Point mutations in a minibinder against an H-NS-like protein from Burkholderiaceae

The surface covered by the binder lay near the N terminus of the target and comprised a largely hydrophobic helical face, edged by polar side chains, and the loop that follows it. The target was a DNA-binding protein H-NS-like C-terminal domain-containing protein from Burkholderiaceae, and the binder was a helical minibinder of 94 residues. All structures and binding effects described here were computed, not measured.

Target sequence: MSLESERAAAIVWIRVQMARHGLTLADLQAAGCFAVVVPPPAPAPAPTRTYRDAEGRKWDGQGEMPAWLQWAVNAGQSAEHFRVG

Starting binder sequence: SRAIKMAVLEHNYAAFARFLKRKLREMARRAGLSREDEEEIVRALVRVMRRRVRGLRRLVAENPDMPIEEIFFRLLIIFLKGMNFGDRVKRRRQ

Folding the sequences together gives this model.
Amino acid sequence: MSLESERAAAIVWIRVQMARHGLTLADLQAAGCFAVVVPPPAPAPAPTRTYRDAEGRKWDGQGEMPAWLQWAVNAGQSAEHFRVG
Amino acid sequence: SRAIKMAVLEHNYAAFARFLKRKLREMARRAGLSREDEEEIVRALVRVMRRRVRGLRRLVAENPDMPIEEIFFRLLIIFLKGMNFGDRVKRRRQ
Repeated sequence: MSLESERAAAIVWIRVQMARHGLTLADLQAAGCFAVVVPPPAPAPAPTRTYRDAEGRKWDGQGEMPAWLQWAVNAGQSAEHFRVG
Repeated sequence: SRAIKMAVLEHNYAAFARFLKRKLREMARRAGLSREDEEEIVRALVRVMRRRVRGLRRLVAENPDMPIEEIFFRLLIIFLKGMNFGDRVKRRRQ
């Protein structure tokens, strides 16, 4: 018997058993069945943002802003201008 | 991933088990069984369900690519077999 035929037979069996017991999918859903859960992630790292200037200095977006980037921002440039990732 | 699939399995198994135990208790009460007999039947159901889900846990652990829909499908079958178990126990105790 093919896998498709076995699955079809199982679906029929399920429908018969649900009718026999007076159950609907709504009853099961209301009981919390068929829920998709995700384990809580480890503190999700936001995608690391990488900043780089023309001289190759870089910053991963963590902690204090480096002086080279702070100076550019103080001069009126957007930090996004230096973003590469 | 395998961890996500296992979390889905365990969460939904708990939901199905809670629902099934409630239904079994309702069936036992309608049949006039004592509180002690009701709890004995619930314990027997739990043992049977734990055995059945052990196989599913192994299958999911060995097949990390298993779709979540397949996990739901297999849990539903285990649940409905548990409902049939409850009917058999109720009839024999009446």

In the starting model, binder helix 1 ran along the target from Leu23 to Pro39. Helix 3 covered the target helix spanning Arg7 to His21 and also reached the loop around Phe34. Each trial introduced one mutation into the incumbent, the best design up to that point, and was judged against it.

In trial 1, Ala14 to Glu in helix 1 was predicted to be neutral, and the starting design remained the incumbent. Neither side chain made a lasting contact with the target. Binder Ala7 lost its contact with target Pro39 at no evident cost.

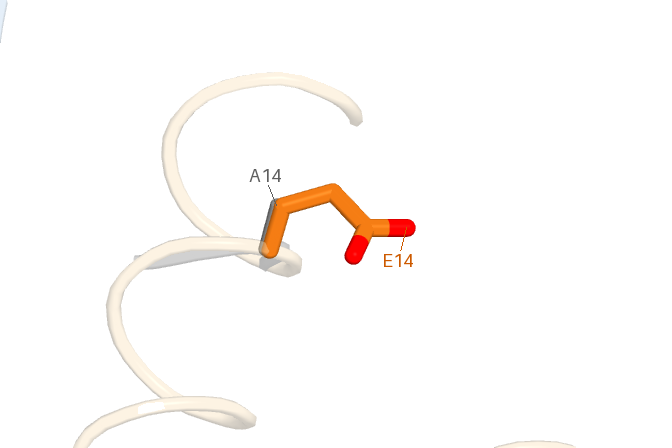
Ala14 to Glu, with the old side chain in gray and the new in orange; target residues, blue in the close-ups, are too distant to appear here. Each close-up shows one of several predicted models, with close polar atoms joined by dashes; some don't hold up in repeat predictions, and the text doesn't count them.

Trial 2, Phe72 to Gln in helix 3, was predicted to strengthen binding and was carried forward. The phenylalanine had rested against target Phe34, Ala35 and Val36. Glutamine retained only Phe34 but added a hydrogen bond to its backbone. Nearby, binder Asn12 moved a hydrogen bond from the backbone of target Phe34 to that of Cys33, and binder Val8 met target Val36. Loops often leave backbone groups unpaired, which may explain why an amide suited this site.

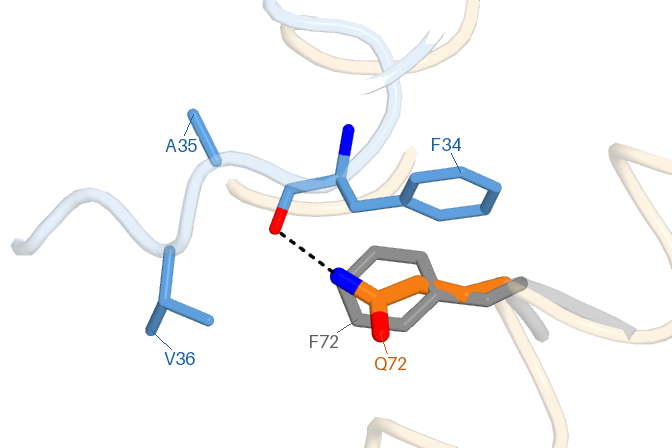
Phe72 to Gln, with target Phe34, Ala35 and Val36.

Ile4 to Arg, near the start of helix 1, left predicted binding unchanged in trial 3 and was not kept. Isoleucine had leaned on target Pro39, whereas arginine only grazed Val36 and Val38. Binder His11 and Ile68 also parted from target Val37 and Val36, respectively, suggesting that packing at this end of the loop contributed little.

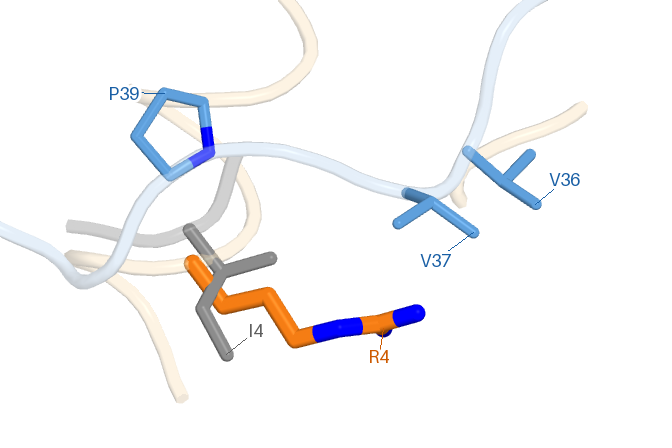
Ile4 to Arg, with target Val36, Val37 and Pro39.

In trial 4, Arg93 to Leu at the end of helix 3 gave a better predicted binder, which became the incumbent. Neither residue engaged the target steadily, so the contacts did not explain the gain.

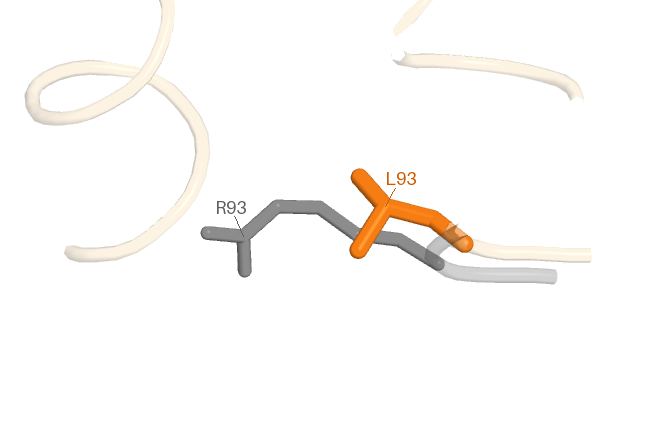
Arg93 to Leu, with no target residue near enough to draw.

Trial 5, Asn12 to Thr in helix 1, was predicted to weaken binding greatly and was rejected. Asparagine had formed hydrogen bonds to the backbone of target Cys33 and Ala35 while lying against Cys33 and Phe34. Threonine merely brushed Cys33. The hydrogen bond from binder Gln72 to target Phe34 also disappeared, as did packing against target Val36 and Pro39. The shorter, branched side chain probably could not reach the backbone, loosening the hold on the whole loop.

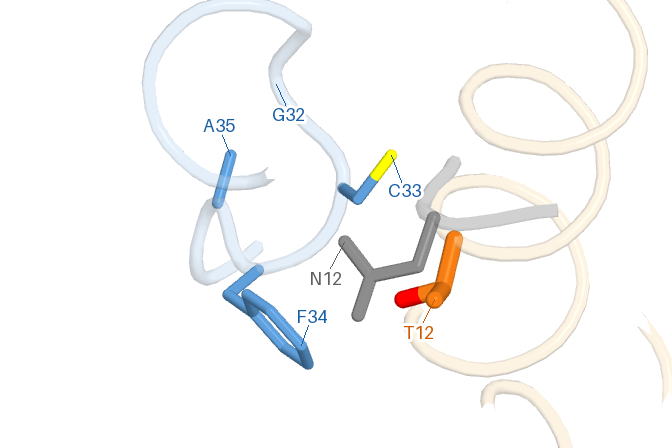
Asn12 to Thr, with target Gly32, Cys33, Phe34 and Ala35.

Met83 to Leu in helix 3 was equivalent by the score in trial 6, and the incumbent stood. Methionine had touched target His21 and Leu23, while the shorter leucine reached only His21. Contact with Leu23 from this position therefore appeared dispensable.

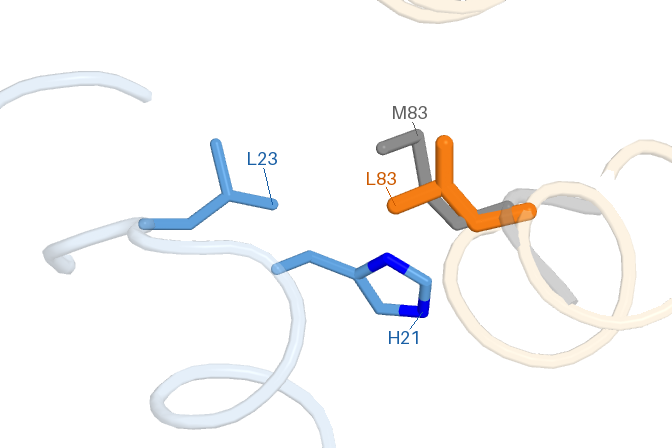
Met83 to Leu, with target His21 and Leu23.

In trial 7, Met83 to Trp was predicted to be neutral, so methionine stayed. The indole preserved contact with target His21 and Leu23 and added a hydrogen bond to His21. However, binder Ile77 separated from target Trp13, and binder Asp87 lost its salt bridge with target Arg20. These changes may have offset one another.

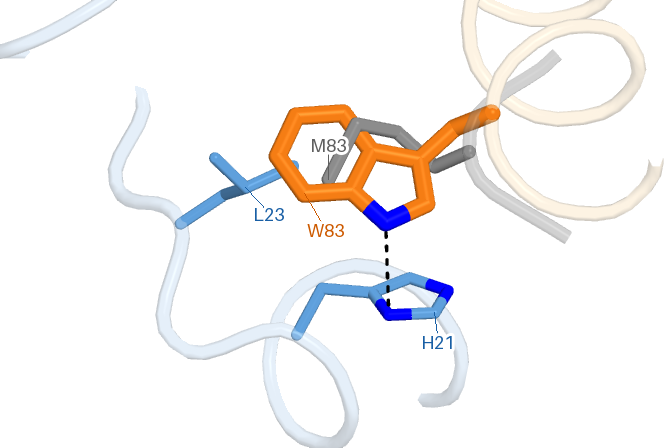
Met83 to Trp, with target His21 and Leu23.

Trial 8 changed Arg18 to Phe in helix 1, and the variant was predicted to bind about as well as the incumbent, which was retained. Arginine had scarcely reached target Ala31, and phenylalanine found no steady partner, so its hydrophobic ring added no packing to the interface.

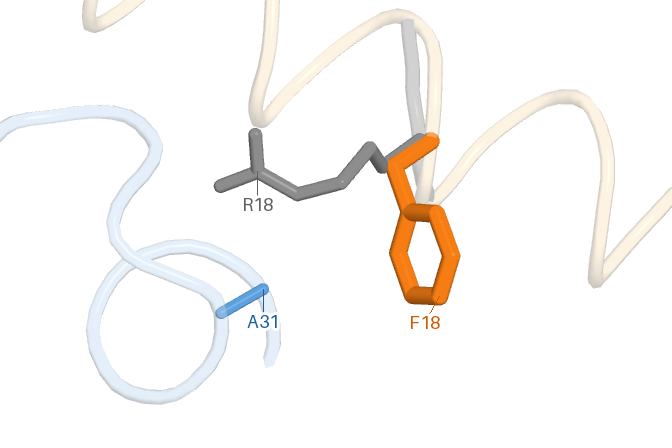
Arg18 to Phe, with target Ala31.

Ile4 to Glu was predicted to be deleterious in trial 9 and was discarded. Glutamate made no stable contact, and target Pro39 lost both binder Ile4 and Ala7 as partners. Arginine at position 4 had also given up Pro39, and the Ala7 contact had lapsed in neutral trials, so lost packing was an insufficient explanation. The negative charge may have been responsible, although no repulsive contact was apparent.

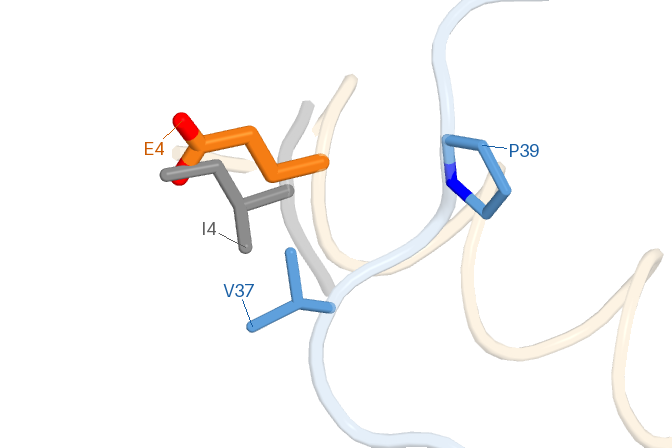
Ile4 to Glu, with target Val37 and Pro39.

In trial 10, Phe19 to Tyr in helix 1 made no appreciable difference to predicted binding and was not adopted. Both rings sat against target Leu23, Leu28 and Ala31, although tyrosine lacked the contact with Asp27. This hydrophobic patch seemed to accommodate the hydroxyl without offering it a hydrogen bond.

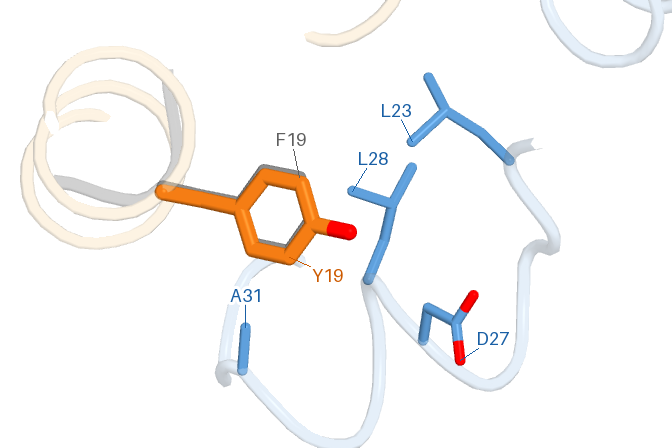
Phe19 to Tyr, with target Leu23, Asp27, Leu28 and Ala31.

Trial 11, Lys90 to Arg late in helix 3, was superior by the score and was carried forward. The mutation conserved the positive charge, and neither side chain maintained contact with the target. The interface offered no reason for the improvement.

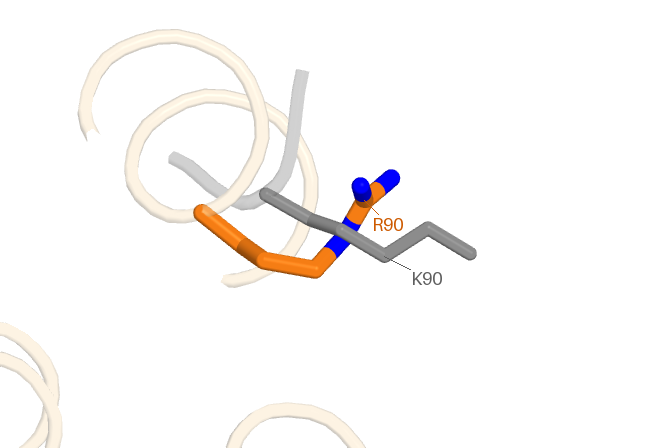
Lys90 to Arg, with the old binder laid onto the new pose and no target residue in range.

Leu45 to Gly in helix 2 was predicted to be beneficial in trial 12 and entered the incumbent. Position 45 had no steady contact with the target before or after. Elsewhere, binder Lys23 came to rest against target Leu23, and binder Asp87 against target His21. Removing the bulky side chain may have let the interface helices settle differently, an indirect effect that the contacts suggested but did not establish.

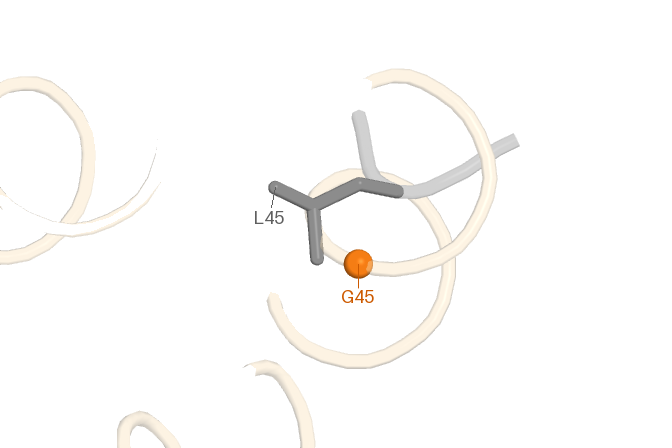
Leu45 to Gly, with no target residue near enough to draw.

In trial 13, Leu80 to Ser in helix 3 produced a poorer predicted binder, and leucine was kept. It had nestled among target Trp13, Ile14, Gln17 and Met18, of which serine reached only Trp13. Binder Phe73 and Ile77 also lost contact with target Ala10 and Trp13, respectively, and binder Asn84 lost its hydrogen bond to target Gln17. A small polar residue probably left this hydrophobic site underfilled and unsettled the neighboring turns.

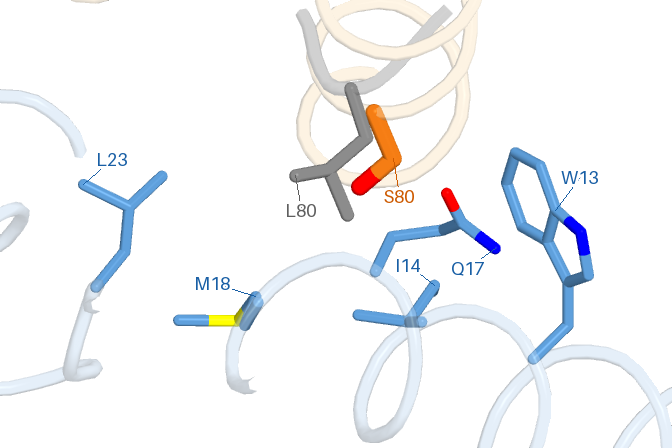
Leu80 to Ser, with target Trp13, Ile14, Gln17, Met18 and Leu23.

Trial 14, Gln72 to Leu, was inferior by the score and was rejected. Leucine still touched target Phe34 but could not hydrogen-bond to its backbone. Binder Asn12 switched back from target Cys33 to Phe34, binder Leu76 gained contact with Phe34, and the salt bridge between binder Glu70 and target Arg7 was lost. With both phenylalanine and leucine ranking below glutamine, the position appeared to reward polar backbone recognition over hydrophobic packing.

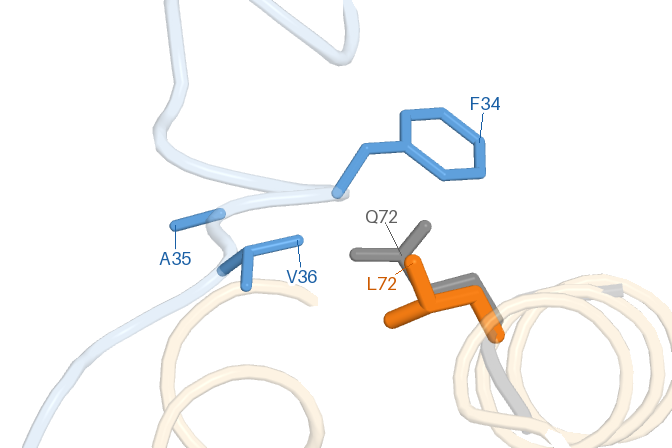
Gln72 to Leu, with target Phe34, Ala35 and Val36.

Lys81 to His in helix 3 was predicted to be neutral in trial 15, leaving the incumbent in place. Both residues lay against target Trp13. The hydrocarbon portion of lysine and the ring of histidine apparently covered the indole about equally well.

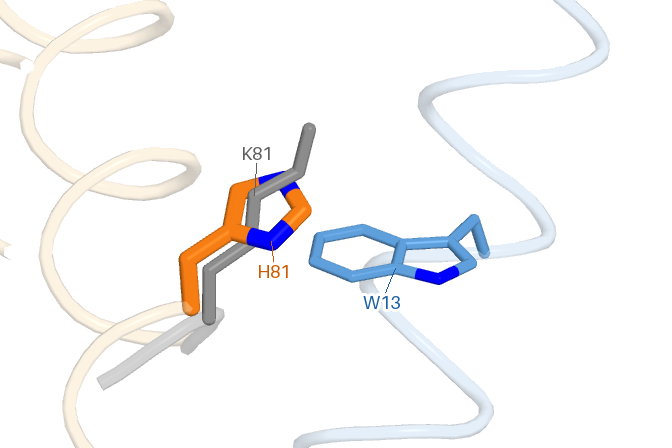
Lys81 to His, with target Trp13.

With Val8 to Tyr in helix 1, the design in trial 16 was predicted to bind worse and was dropped. Valine had only skimmed target Ala35, Val36 and Val37. Tyrosine made firmer contact with Val36, and binder Phe19 reached target Cys33, but binder Asn12 lost its hydrogen bond to Cys33 and its packing against Cys33 and Phe34. The large ring may have shifted the loop away from Asn12.

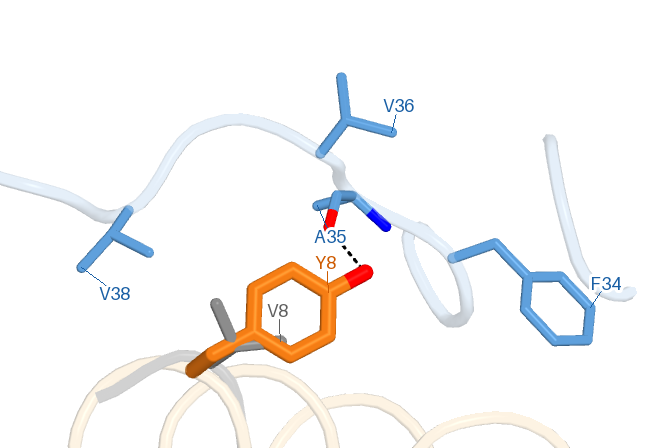
Val8 to Tyr, with the old binder laid onto the new pose beside target Phe34, Ala35, Val36 and Val38.

In trial 17, Phe16 to Met in helix 1 was predicted neither to strengthen nor to weaken binding and was not kept. Methionine preserved the contacts with target Cys33 and Phe34 but not Leu28, while binder Val8 gained contact with target Val36. A flexible hydrophobic chain seemed an adequate substitute for the ring.

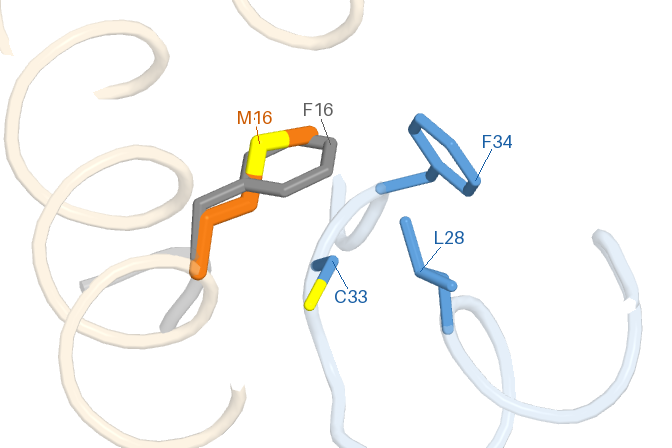
Phe16 to Met, with target Leu28, Cys33 and Phe34.

Trial 18, Phe19 to Ser, was level with the incumbent by the score and did not replace it. Packing against target Leu23, Asp27, Leu28 and Ala31 gave way to glancing contacts with Leu28, Ala31 and Cys33, and binder Phe16 also lost Leu28. Meanwhile, binder Asn12 gained a hydrogen bond to the backbone of target Gly32, and binder Ala7 touched target Pro39. These gains may have compensated, or the ring may have mattered less than its contacts implied.

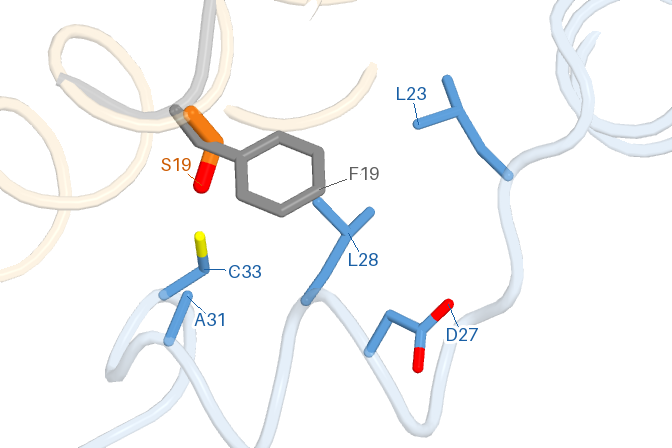
Phe19 to Ser, with target Leu23, Asp27, Leu28, Ala31 and Cys33.

Ile4 to Met was predicted to be neutral in trial 19, and isoleucine stayed. Methionine gave up target Pro39 without finding another steady partner. As with arginine at this position, the result suggested that the Pro39 contact was expendable.

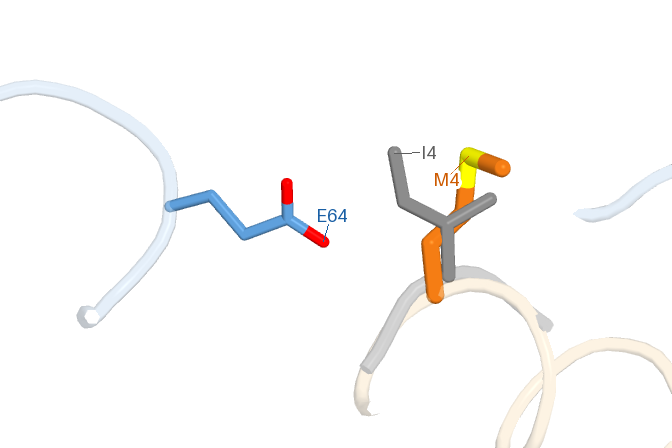
Ile4 to Met, with the old binder laid onto the new pose and target Glu64 drawn.

The best design overall came from trial 12 and combined Phe72 to Gln, Arg93 to Leu, Lys90 to Arg and Leu45 to Gly. It was predicted to bind far better than the starting design, and its interface was modelled with confidence.

Final binder sequence: SRAIKMAVLEHNYAAFARFLKRKLREMARRAGLSREDEEEIVRAGVRVMRRRVRGLRRLVAENPDMPIEEIQFRLLIIFLKGMNFGDRVRRRLQ

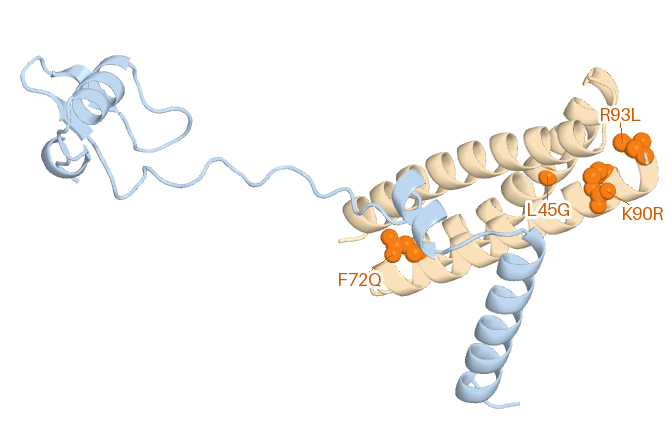
The final complex, with the target in pale blue, the binder in pale orange and side chains that differ from the start as orange spheres.

Taken together, the predictions favored a binder that met the target loop with amides and the target helix with hydrophobic side chains. The best-supported positions were binder Asn12 and Gln72, which hydrogen-bonded to the backbone of target Cys33 through Ala35, and binder Leu80, which filled the site among target Trp13, Ile14, Gln17 and Met18. Binder Phe73, Leu76, Ile77 and Phe79 extended the hydrophobic face, flanked by polar contacts from Glu70 and Asn84, although none of these was varied. Away from the interface, binder Gly45, Arg90 and Leu93 were favored for reasons that remained uncertain.

Binder positions 14, 16, 18, 19, 81 and 83 tolerated the replacements tried without benefiting from them. The choices that the predictions disfavored were glutamate at position 4, a bulky ring at position 8, a small polar residue at position 80, a hydrophobic residue at position 72 and, above all, exchanging the amide at position 12 for the shorter threonine.